# Fitting a minibinder to a cyclophilin-like domain

How can a helical binder cover a surface that is both greasy and polar? This site on a cyclophilin-like domain-containing protein mixes tyrosines, a tryptophan and a proline with acidic side chains and exposed loop backbone. Covering a ring shields it from water, but covering a polar group carries a cost unless the binder offers it a new partner.

All structures and outcomes here are computed predictions, and none has been tested experimentally.

Target sequence: MQDCTKILDDHSKVFTVTLIDSKTTQDFISLLPLTLTLEDYARTEKISYLPKKLSTEDAPPGSDPAVGDIAYYSPWENLAMYYNDSGYANGLVILGKIDGGIETFNVPGSVEVTIELQSQ

Starting minibinder, 72 residues: SEERVRRVVEWISEELSELEEQAEELADDFIYQQAEHLYTDAEYLLSKTTLFVEEIEEIKERIERFFERYFQ

Backbone model:
Amino acid sequence: MQDCTKILDDHSKVFTVTLIDSKTTQDFISLLPLTLTLEDYARTEKISYLPKKLSTEDAPPGSDPAVGDIAYYSPWENLAMYYNDSGYANGLVILGKIDGGIETFNVPGSVEVTIELQSQ
Amino acid sequence: SEERVRRVVEWISEELSELEEQAEELADDFIYQQAEHLYTDAEYLLSKTTLFVEEIEEIKERIERFFERYFQ
């Protein structure tokens, strides 16, 4: 079964993320739970640095993210949540996709979230 | 942190060198968009840090010259 996480925002709204099965997502899961302040980048994604580098040894060299994707950007060691289209980025590793509600993150400024592993 | 910013600045410079090599062979729309992404990265860094400002500004100027050389 694929692992899932949930994201809770400042208003106790809950979002579910379905993760891809990879070494990078396994490392990401090992950091959970996390409380992050997501900041806006280029009006396409919300980003926050992660506390540790994730393995990218089995990852492709880059990815073209889609709206709703949750990703790891290895050069900056940050988590990214895409709420608008963006282009291919070297070093971007897709971790999973939010199961609805990504448009809630299409707002200016910072959003505080808590991410935790969901029991299946 | 200072080390993280330095690593990102170095990474942007290395990526730009790769794009310059690729553009010498064939400058296409993909290369243009990758250089735009690096420029946006540099602008974002300037908005978030006071570290390495001169180096980041030099990278921005180098990217501007890259656009002039290969896409004018």
């Amino acid at each position: 079964m694929q692992d899932c996480t949930k994201i809770l925002d400042d208003h106790s709204k809950v979002f579910t993320v379905t993760l891809i099965d990879s070494k990078t997502t396994q490392d990401f899961i090992s950091l959970l739970p996390l409380t992050l302040t997501l900041e806006d980048y280029a009006r396409t994604e919300k980003i926050s640095y992660l506390p540790k580098k994730l393995s990218t040894e089995d990852a492709p060299p880059g990815s073209d993210p889609a709206v709703g994707d949750i990703a790891y950007y290895s050069p900056w060691e940050n988590l990214a949540m895409y709420y608008n289209d963006s282009g291919y980025a070297n070093g971007l590793v897709i971790l999973g996709k939010i199961d609805g509600g990504i448009e809630t993150f299409n707002v200016p400024g910072s959003v505080e979230v808590t991410i935790e592993l969901q029991s299946q | 942190s200072e080390e993280r910013v330095r690593r990102v600045v170095e990474w942007i410079s290395e990526e730009l060198s790769e794009l310059e090599e690729q553009a010498e062979e064939l400058a296409d729309d993909f290369i243009y968009q990758q250089a735009e992404h690096l420029y946006t990265d540099a602008e974002y860094l300037l908005s978030k840090t006071t570290l390495f400002v001169e180096e980041i500004e030099e990278i921005k100027e180098r990217i501007e010259r890259f656009f002039e050389r290969y896409f004018q």

The binder initially meets the site with two helices. On helix 1, R4 and R7 form salt bridges with target E77, V8 touches target W76, and W11 lies against target Y73 and P75. Helix 2 runs from F30, beside target Y88, through D41 and Y44, both beside target Y41 and W76, to K48, which pairs with target E39.

Each step applies script-chosen edits to the template, meaning the best design so far, and is judged against it. Target residues are always marked as such, and all others belong to the binder.

## Step 1. What do V8P, W11Y and T40L do together?

Result: The combination is predicted to impair binding. P8 still touches target W76. Y11 keeps target P75 and hydrogen bonds to the backbone of target N90 but loses target Y73, while L40 only grazes target Y41 and A42. R4 also loses its hydrogen bonds to the backbone of target W76 and E77. Proline lacks the amide hydrogen a helix uses and may distort helix 1, though its share of the loss is not isolated.

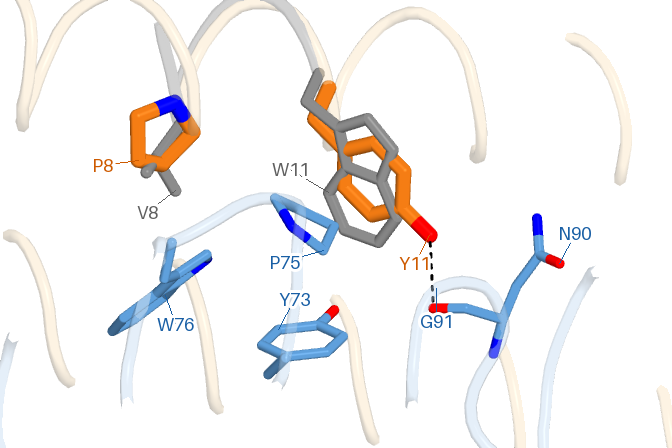
W11Y and V8P are shown with old side chains in gray, new ones in orange, and target Y73, P75, W76 and N90 in blue. Each close-up shows one of several predicted models, with close polar atoms joined by dashes; the text goes by what most predictions agree on, which may be fewer bonds.

## Step 2. What does W11Y do alone?

Result: This edit comes out behind in the prediction. Tryptophan spans target Y73 and P75, whereas tyrosine reaches only the proline. In this template, the smaller ring probably covers too little of the patch.

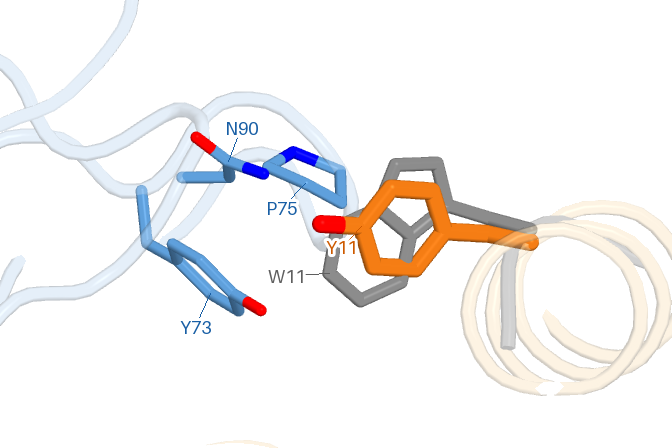
W11Y is shown beside target Y73, P75 and N90.

## Step 3. Does E18G make a difference?

Result: E18G is predicted to be neutral and is not kept. Neither glutamate nor glycine at this helix 1 position makes lasting contact with the target, which plausibly explains the indifference.

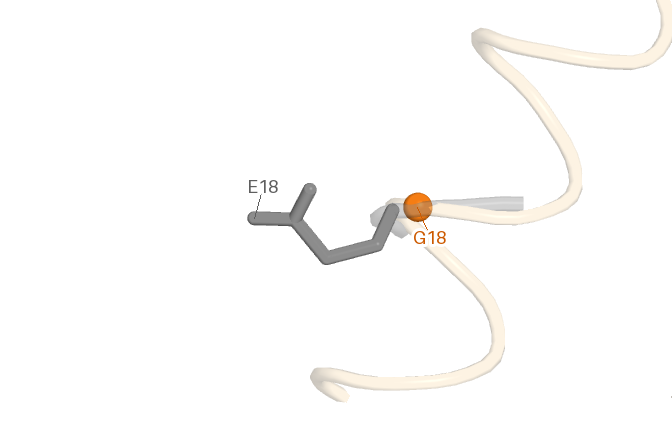
E18G is shown, with no target residue near enough to draw.

## Step 4. How does the binder respond to W11V, H37W and Y44L?

Result: These edits are predicted to be severely damaging, and the binder can no longer be placed reliably on the target. In the template, W11 covers target Y73 and P75, H37 hydrogen bonds to target Y41, and Y44 nestles among target Y41, I47 and W76. Removing two aromatic rings while enlarging another probably spoils the fit, but no single edit can be blamed.

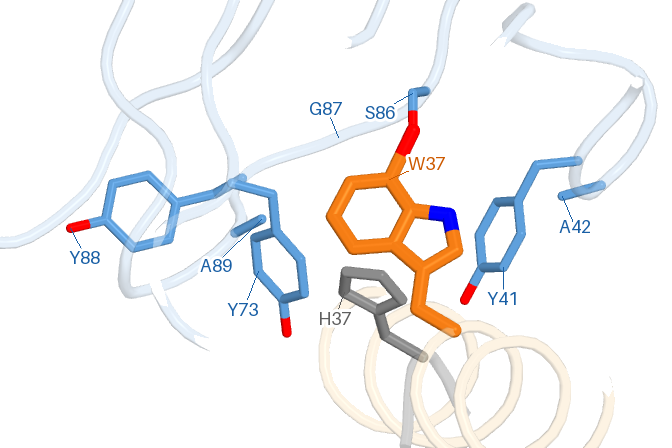
H37W is shown among target residues including Y41, Y73, Y88 and A89.

## Step 5. What follows from I31V?

Result: The modelled interaction is about as strong as before, and the template stands. Neither side chain at this helix 2 position steadily engages the target. R4 loses its hydrogen bond to the backbone of target E77, apparently at little cost.

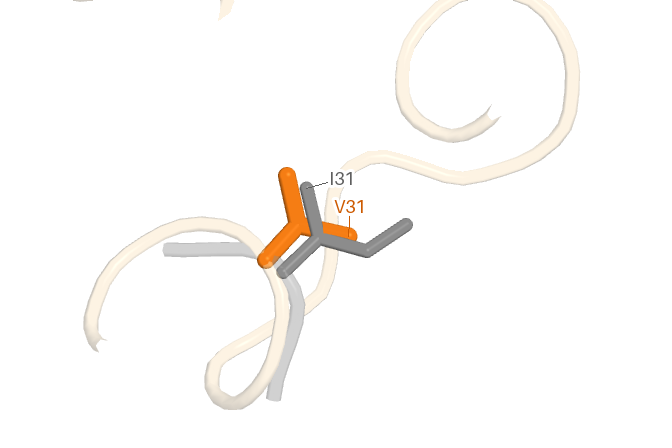
I31V is shown, with no target residue within drawing range.

## Step 6. What happens when W11Y is paired with T40L?

Result: The pair is predicted to be deleterious. Y11 again trades target Y73 for a hydrogen bond to the backbone of target N90. L40 touches target Y41, as threonine does, and adds target A42. Contacts shift around target Y88, and R4 lets go of the backbone of target L50 and E77. The extra nonpolar surface of leucine does not rescue W11Y, even without the proline of step 1.

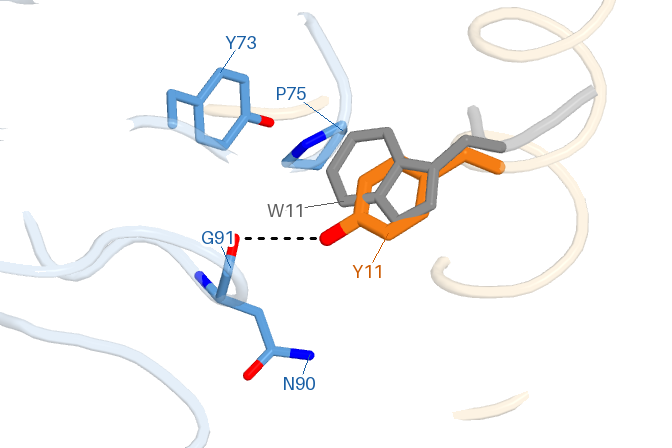
W11Y is shown with target Y73, P75, N90 and G91.

## Step 7. How do R4K, E15R and L45I fare?

Result: The modelled interaction gets weaker. K4 retains target Y49, the salt bridge to target E77 and the hydrogen bond to the backbone of target W76, but misses the backbone of target L50 and E77. R15 rests against target N90 where E15 hydrogen bonds to it, I45 still meets target W76, and W11 loses target Y73. Lysine cannot spread hydrogen bonds as widely as arginine, which is one possible cause among these edits.

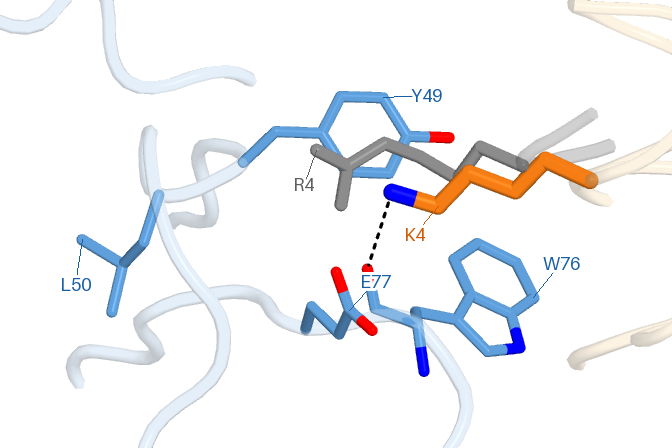
R4K is shown beside target Y49, L50, W76 and E77.

## Step 8. What is the effect of W11M?

Result: W11M is predicted to impair binding greatly, leaving no dependable bound arrangement. Methionine is hydrophobic, but its flexible chain lacks the flat face that tryptophan presents to target Y73 and P75. Aromatic rings often stack well on proline, and the milder loss with tyrosine suggests that a ring matters here.

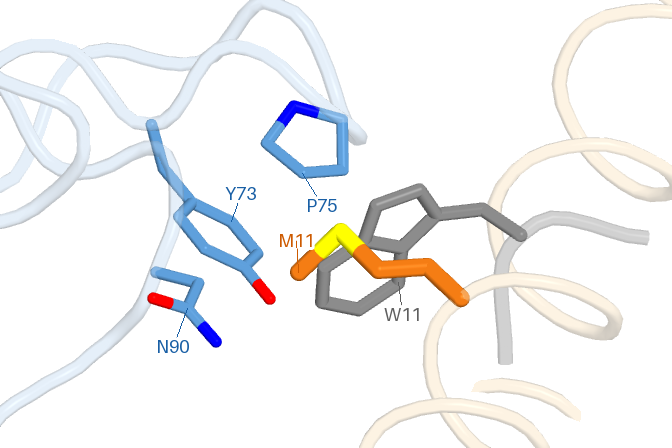
W11M is shown near target Y73, P75 and N90.

## Step 9. What comes of combining T40W and Y44L?

Result: This design falls far behind in the prediction, and its position on the target becomes uncertain. Tryptophan may crowd target Y41, which the small T40 touches. Leucine may fail to fill the space Y44 occupies among target Y41, I47 and W76. Y44L also appears in step 4, which makes it a suspect, but it is never tested alone.

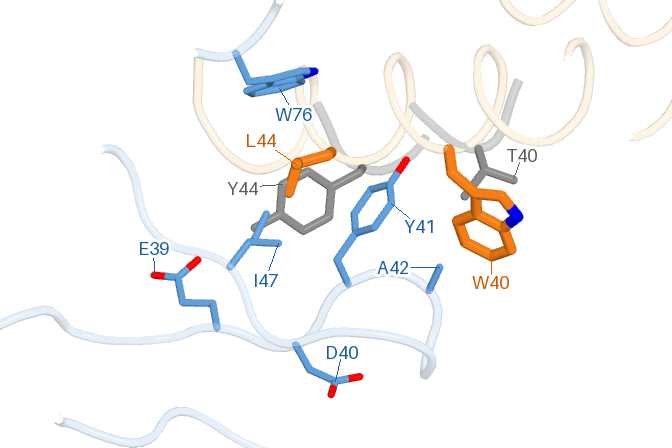
Y44L and T40W are shown with target residues including E39, Y41, I47 and W76.

## Step 10. What do V8I and E18G change?

Result: Together they are predicted to be beneficial, and both enter the template. Isoleucine, one carbon larger than valine, keeps target W76 and extends to target Y49, while G18 has no steady partner. Since E18G alone is neutral, V8I is the likely cause, probably by filling space between the two target rings. The gain comes even though W11 loses target Y73, E15 loses target N90 and R4 loses the backbone of target E77.

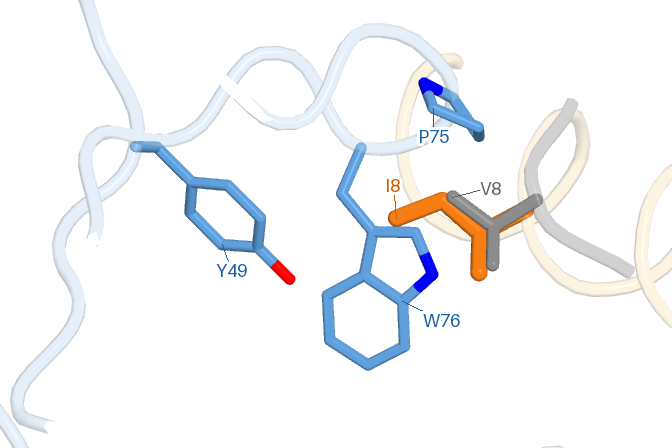
V8I is shown beside target Y49, P75 and W76.

## Step 11. How does the template respond to W11Y, E14G and V53E?

Result: The set is predicted to improve binding, and all three edits are carried forward. Y11 lies against target P75 just as W11 does. Position 14 on helix 1 and position 53 on helix 3 have no lasting target contact before or after, so the contacts do not explain the gain.

The setting does differ from step 2. In this template W11 has already lost target Y73, so switching to tyrosine may sacrifice less.

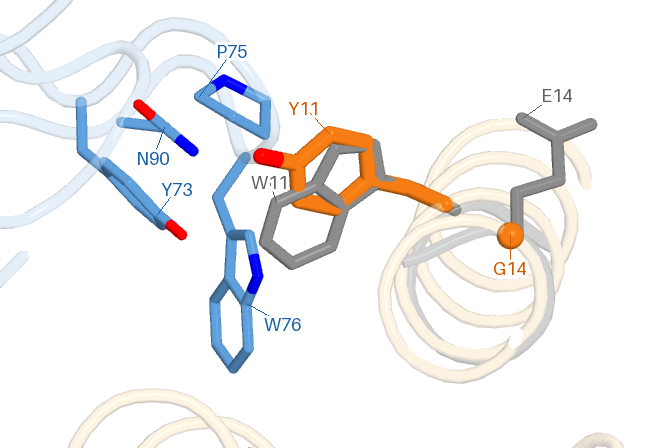
W11Y and E14G are shown with target Y73, P75, W76 and N90.

## Step 12. What does D41T do?

Result: D41T is predicted to be strongly deleterious, with no trustworthy placement of the binder. D41 sits in the middle of the interface, hydrogen bonding to target Y41 and touching target W76. Threonine's hydroxyl lies closer to the backbone and may not reach the same partner, and its branched shape is less suited to a helix.

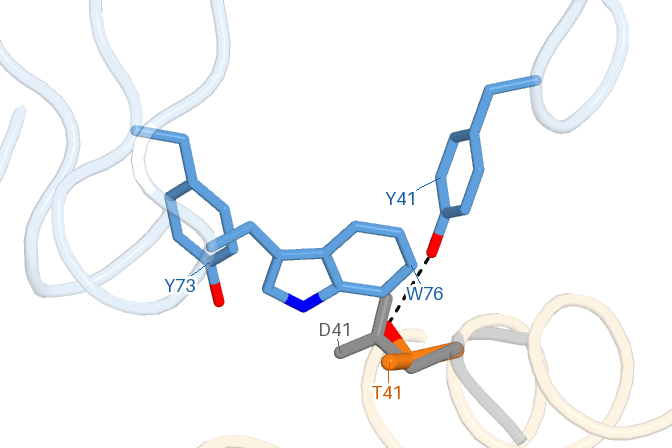
D41T is shown among target Y41, Y73 and W76.

## Step 13. What happens with I8V and Y11W?

Result: Restoring these starting residues makes the modelled interaction much weaker. V8 keeps target W76 but loses target Y49, and R4 loses the backbone of target L50. Yet W11 touches target Y73, P75 and N90, and E15 regains its hydrogen bond to target N90, so additional contacts need not mean a better design. Because G14, G18 and E53 remain, the loss points to the value of I8 and Y11 as a pair, without separating them.

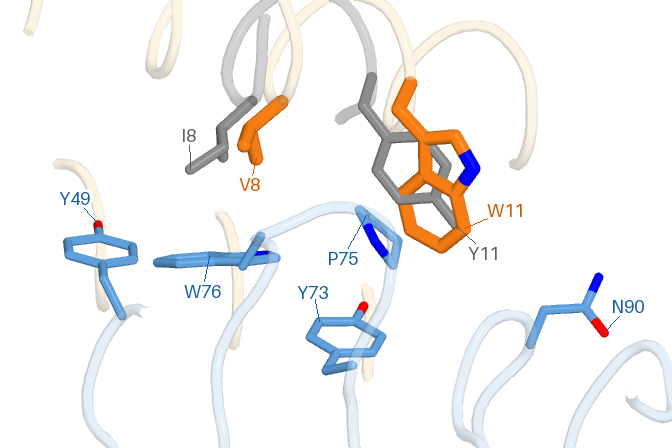
Y11W and I8V are shown with target Y49, Y73, P75, W76 and N90.

## Step 14. How do D41F and K48S fare together?

Result: They are predicted to be highly damaging, and no clear binding geometry emerges. Phenylalanine brings bulk to position 41 and cannot make aspartate's side-chain hydrogen bond to target Y41. Serine lacks the length and charge that let K48 pair with target E39. Either change could contribute.

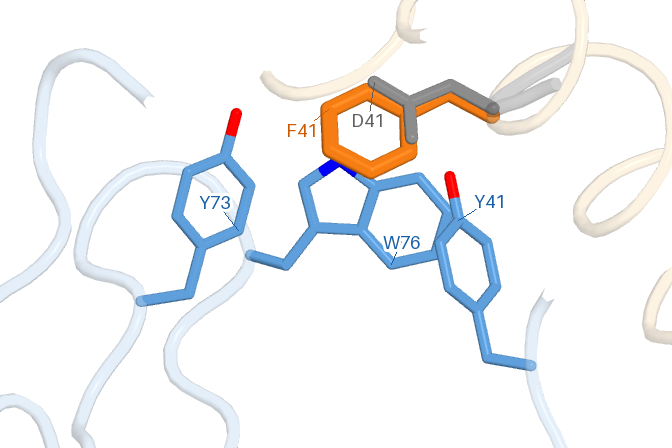
D41F is shown beside target Y41, Y73 and W76.

## Step 15. What is the effect of F30I with K48A?

Result: The prediction puts this variant far behind the template. I30 loses phenylalanine's contact with target Y88, and A48 loses the salt bridge to target E39. Hydrogen bonds from R4 to the backbone of target L50 and from Q34 to that of target Y88 also disappear, and new contacts by E15 and H37 do not compensate. F30 and K48 may secure opposite ends of helix 2, though their separate contributions are unknown.

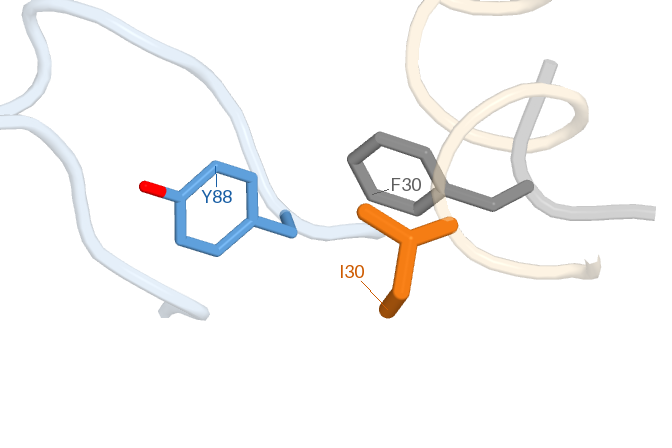
F30I is shown next to target Y88.

## Step 16. What does D41Q do?

Result: D41Q is predicted to be advantageous and joins the template. Aspartate hydrogen bonds to target Y41 and touches target W76. Glutamine keeps that touch, makes a backbone hydrogen bond with target Y41, and adds hydrogen bonds to target Y73 and W76. Its longer, neutral side chain can both donate and accept hydrogen bonds, which probably suits these polar aromatics better than a partly buried charge. Neither threonine nor phenylalanine offers that mix of reach and polarity.

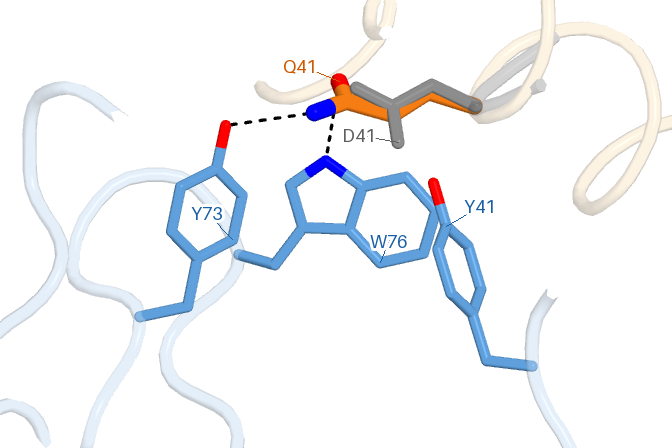
D41Q is shown among target Y41, Y73 and W76.

## Step 17. How does the binder respond to Y44R?

Result: The modelled interaction weakens sharply. Like tyrosine, arginine touches target Y41, I47 and W76, and it even adds a salt bridge to target E39, although R4 loses the backbone of target L50. The contacts alone hardly explain so large a loss. A flexible, charged chain probably fills this hydrophobic hollow less well than a rigid ring, a reading that also fits both Y44L variants.

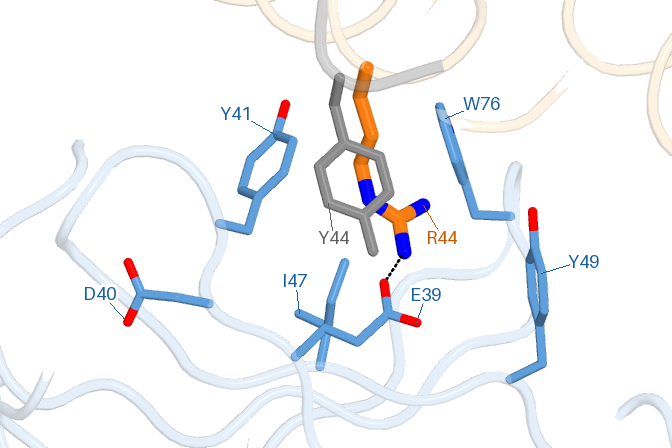
Y44R is shown with target residues including E39, Y41, I47 and W76.

## Step 18. What follows from Q34Y?

Result: Q34Y is predicted to impair binding and is not adopted. Glutamine hydrogen bonds to the backbone of target Y88, whereas tyrosine leans on target N90 and bonds there instead. E15, H37 and Y44 gain hydrogen bonds, but H37 loses the backbone of target Y88 and Q41 loses its bond to target W76. The larger ring may nudge helix 2 away from a more favorable seat.

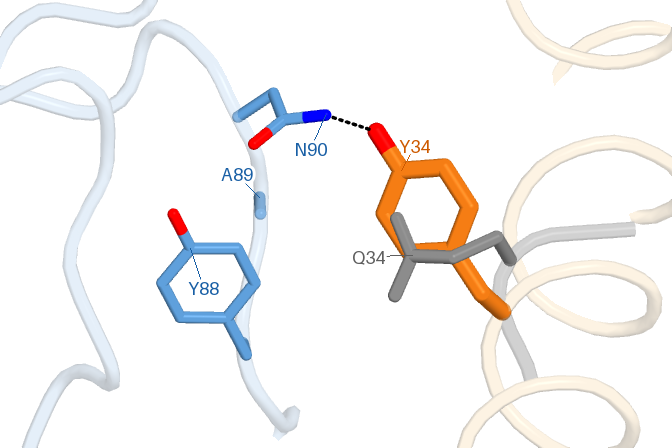
Q34Y is shown beside target Y88, A89 and N90.

## The resulting design

The best design overall is the template from step 16, carrying V8I, W11Y, E14G, E18G, D41Q and V53E. It comes out far ahead of the starting design in the prediction, and its interface is modelled with confidence.

Final sequence: SEERVRRIVEYISGELSGLEEQAEELADDFIYQQAEHLYTQAEYLLSKTTLFEEEIEEIKERIERFFERYFQ

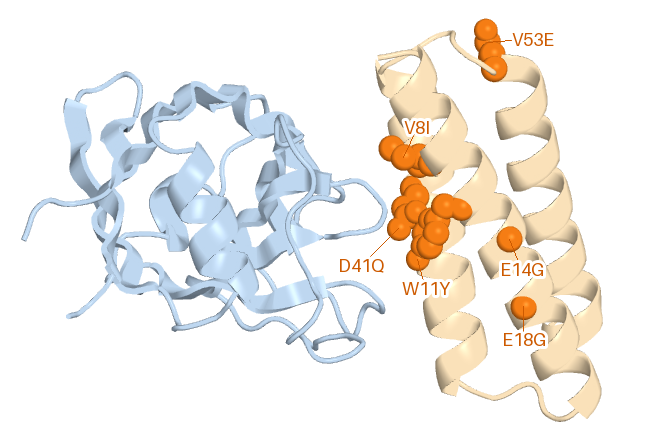
The final complex is shown with the target in pale blue, the binder in pale orange, and side chains that differ from the start as orange spheres.

## What this target wants from a binder

The predictions favor surrounding target W76 with close-fitting side chains. Isoleucine at binder position 8 bridges it to target Y49, tyrosine at 44 links it to target Y41 and I47, and L45 lies alongside. At position 41 they favor glutamine, whose neutral amide reaches hydrogen-bonding partners among the target's aromatics. Position 11 calls for a ring against target P75, and the choice between tryptophan and tyrosine appears to depend on the rest of the binder.

Around this core, the favored design keeps R4 against target Y49, E77 and the nearby backbone, with R7 also pairing with target E77. F30, Q34 and H37 engage target Y88, and K48 pairs with target E39. Support for most of these is less direct, as only Q34 is edited alone.

The predictions argue against nonaromatic residues at 11 or 44, threonine at 41 and tyrosine at 34. Combined edits also cast doubt on proline at 8, phenylalanine at 41, and trimming F30 and K48 together. A new salt bridge or hydrogen bond is not expected to help if it costs the fit against the target's aromatic rings.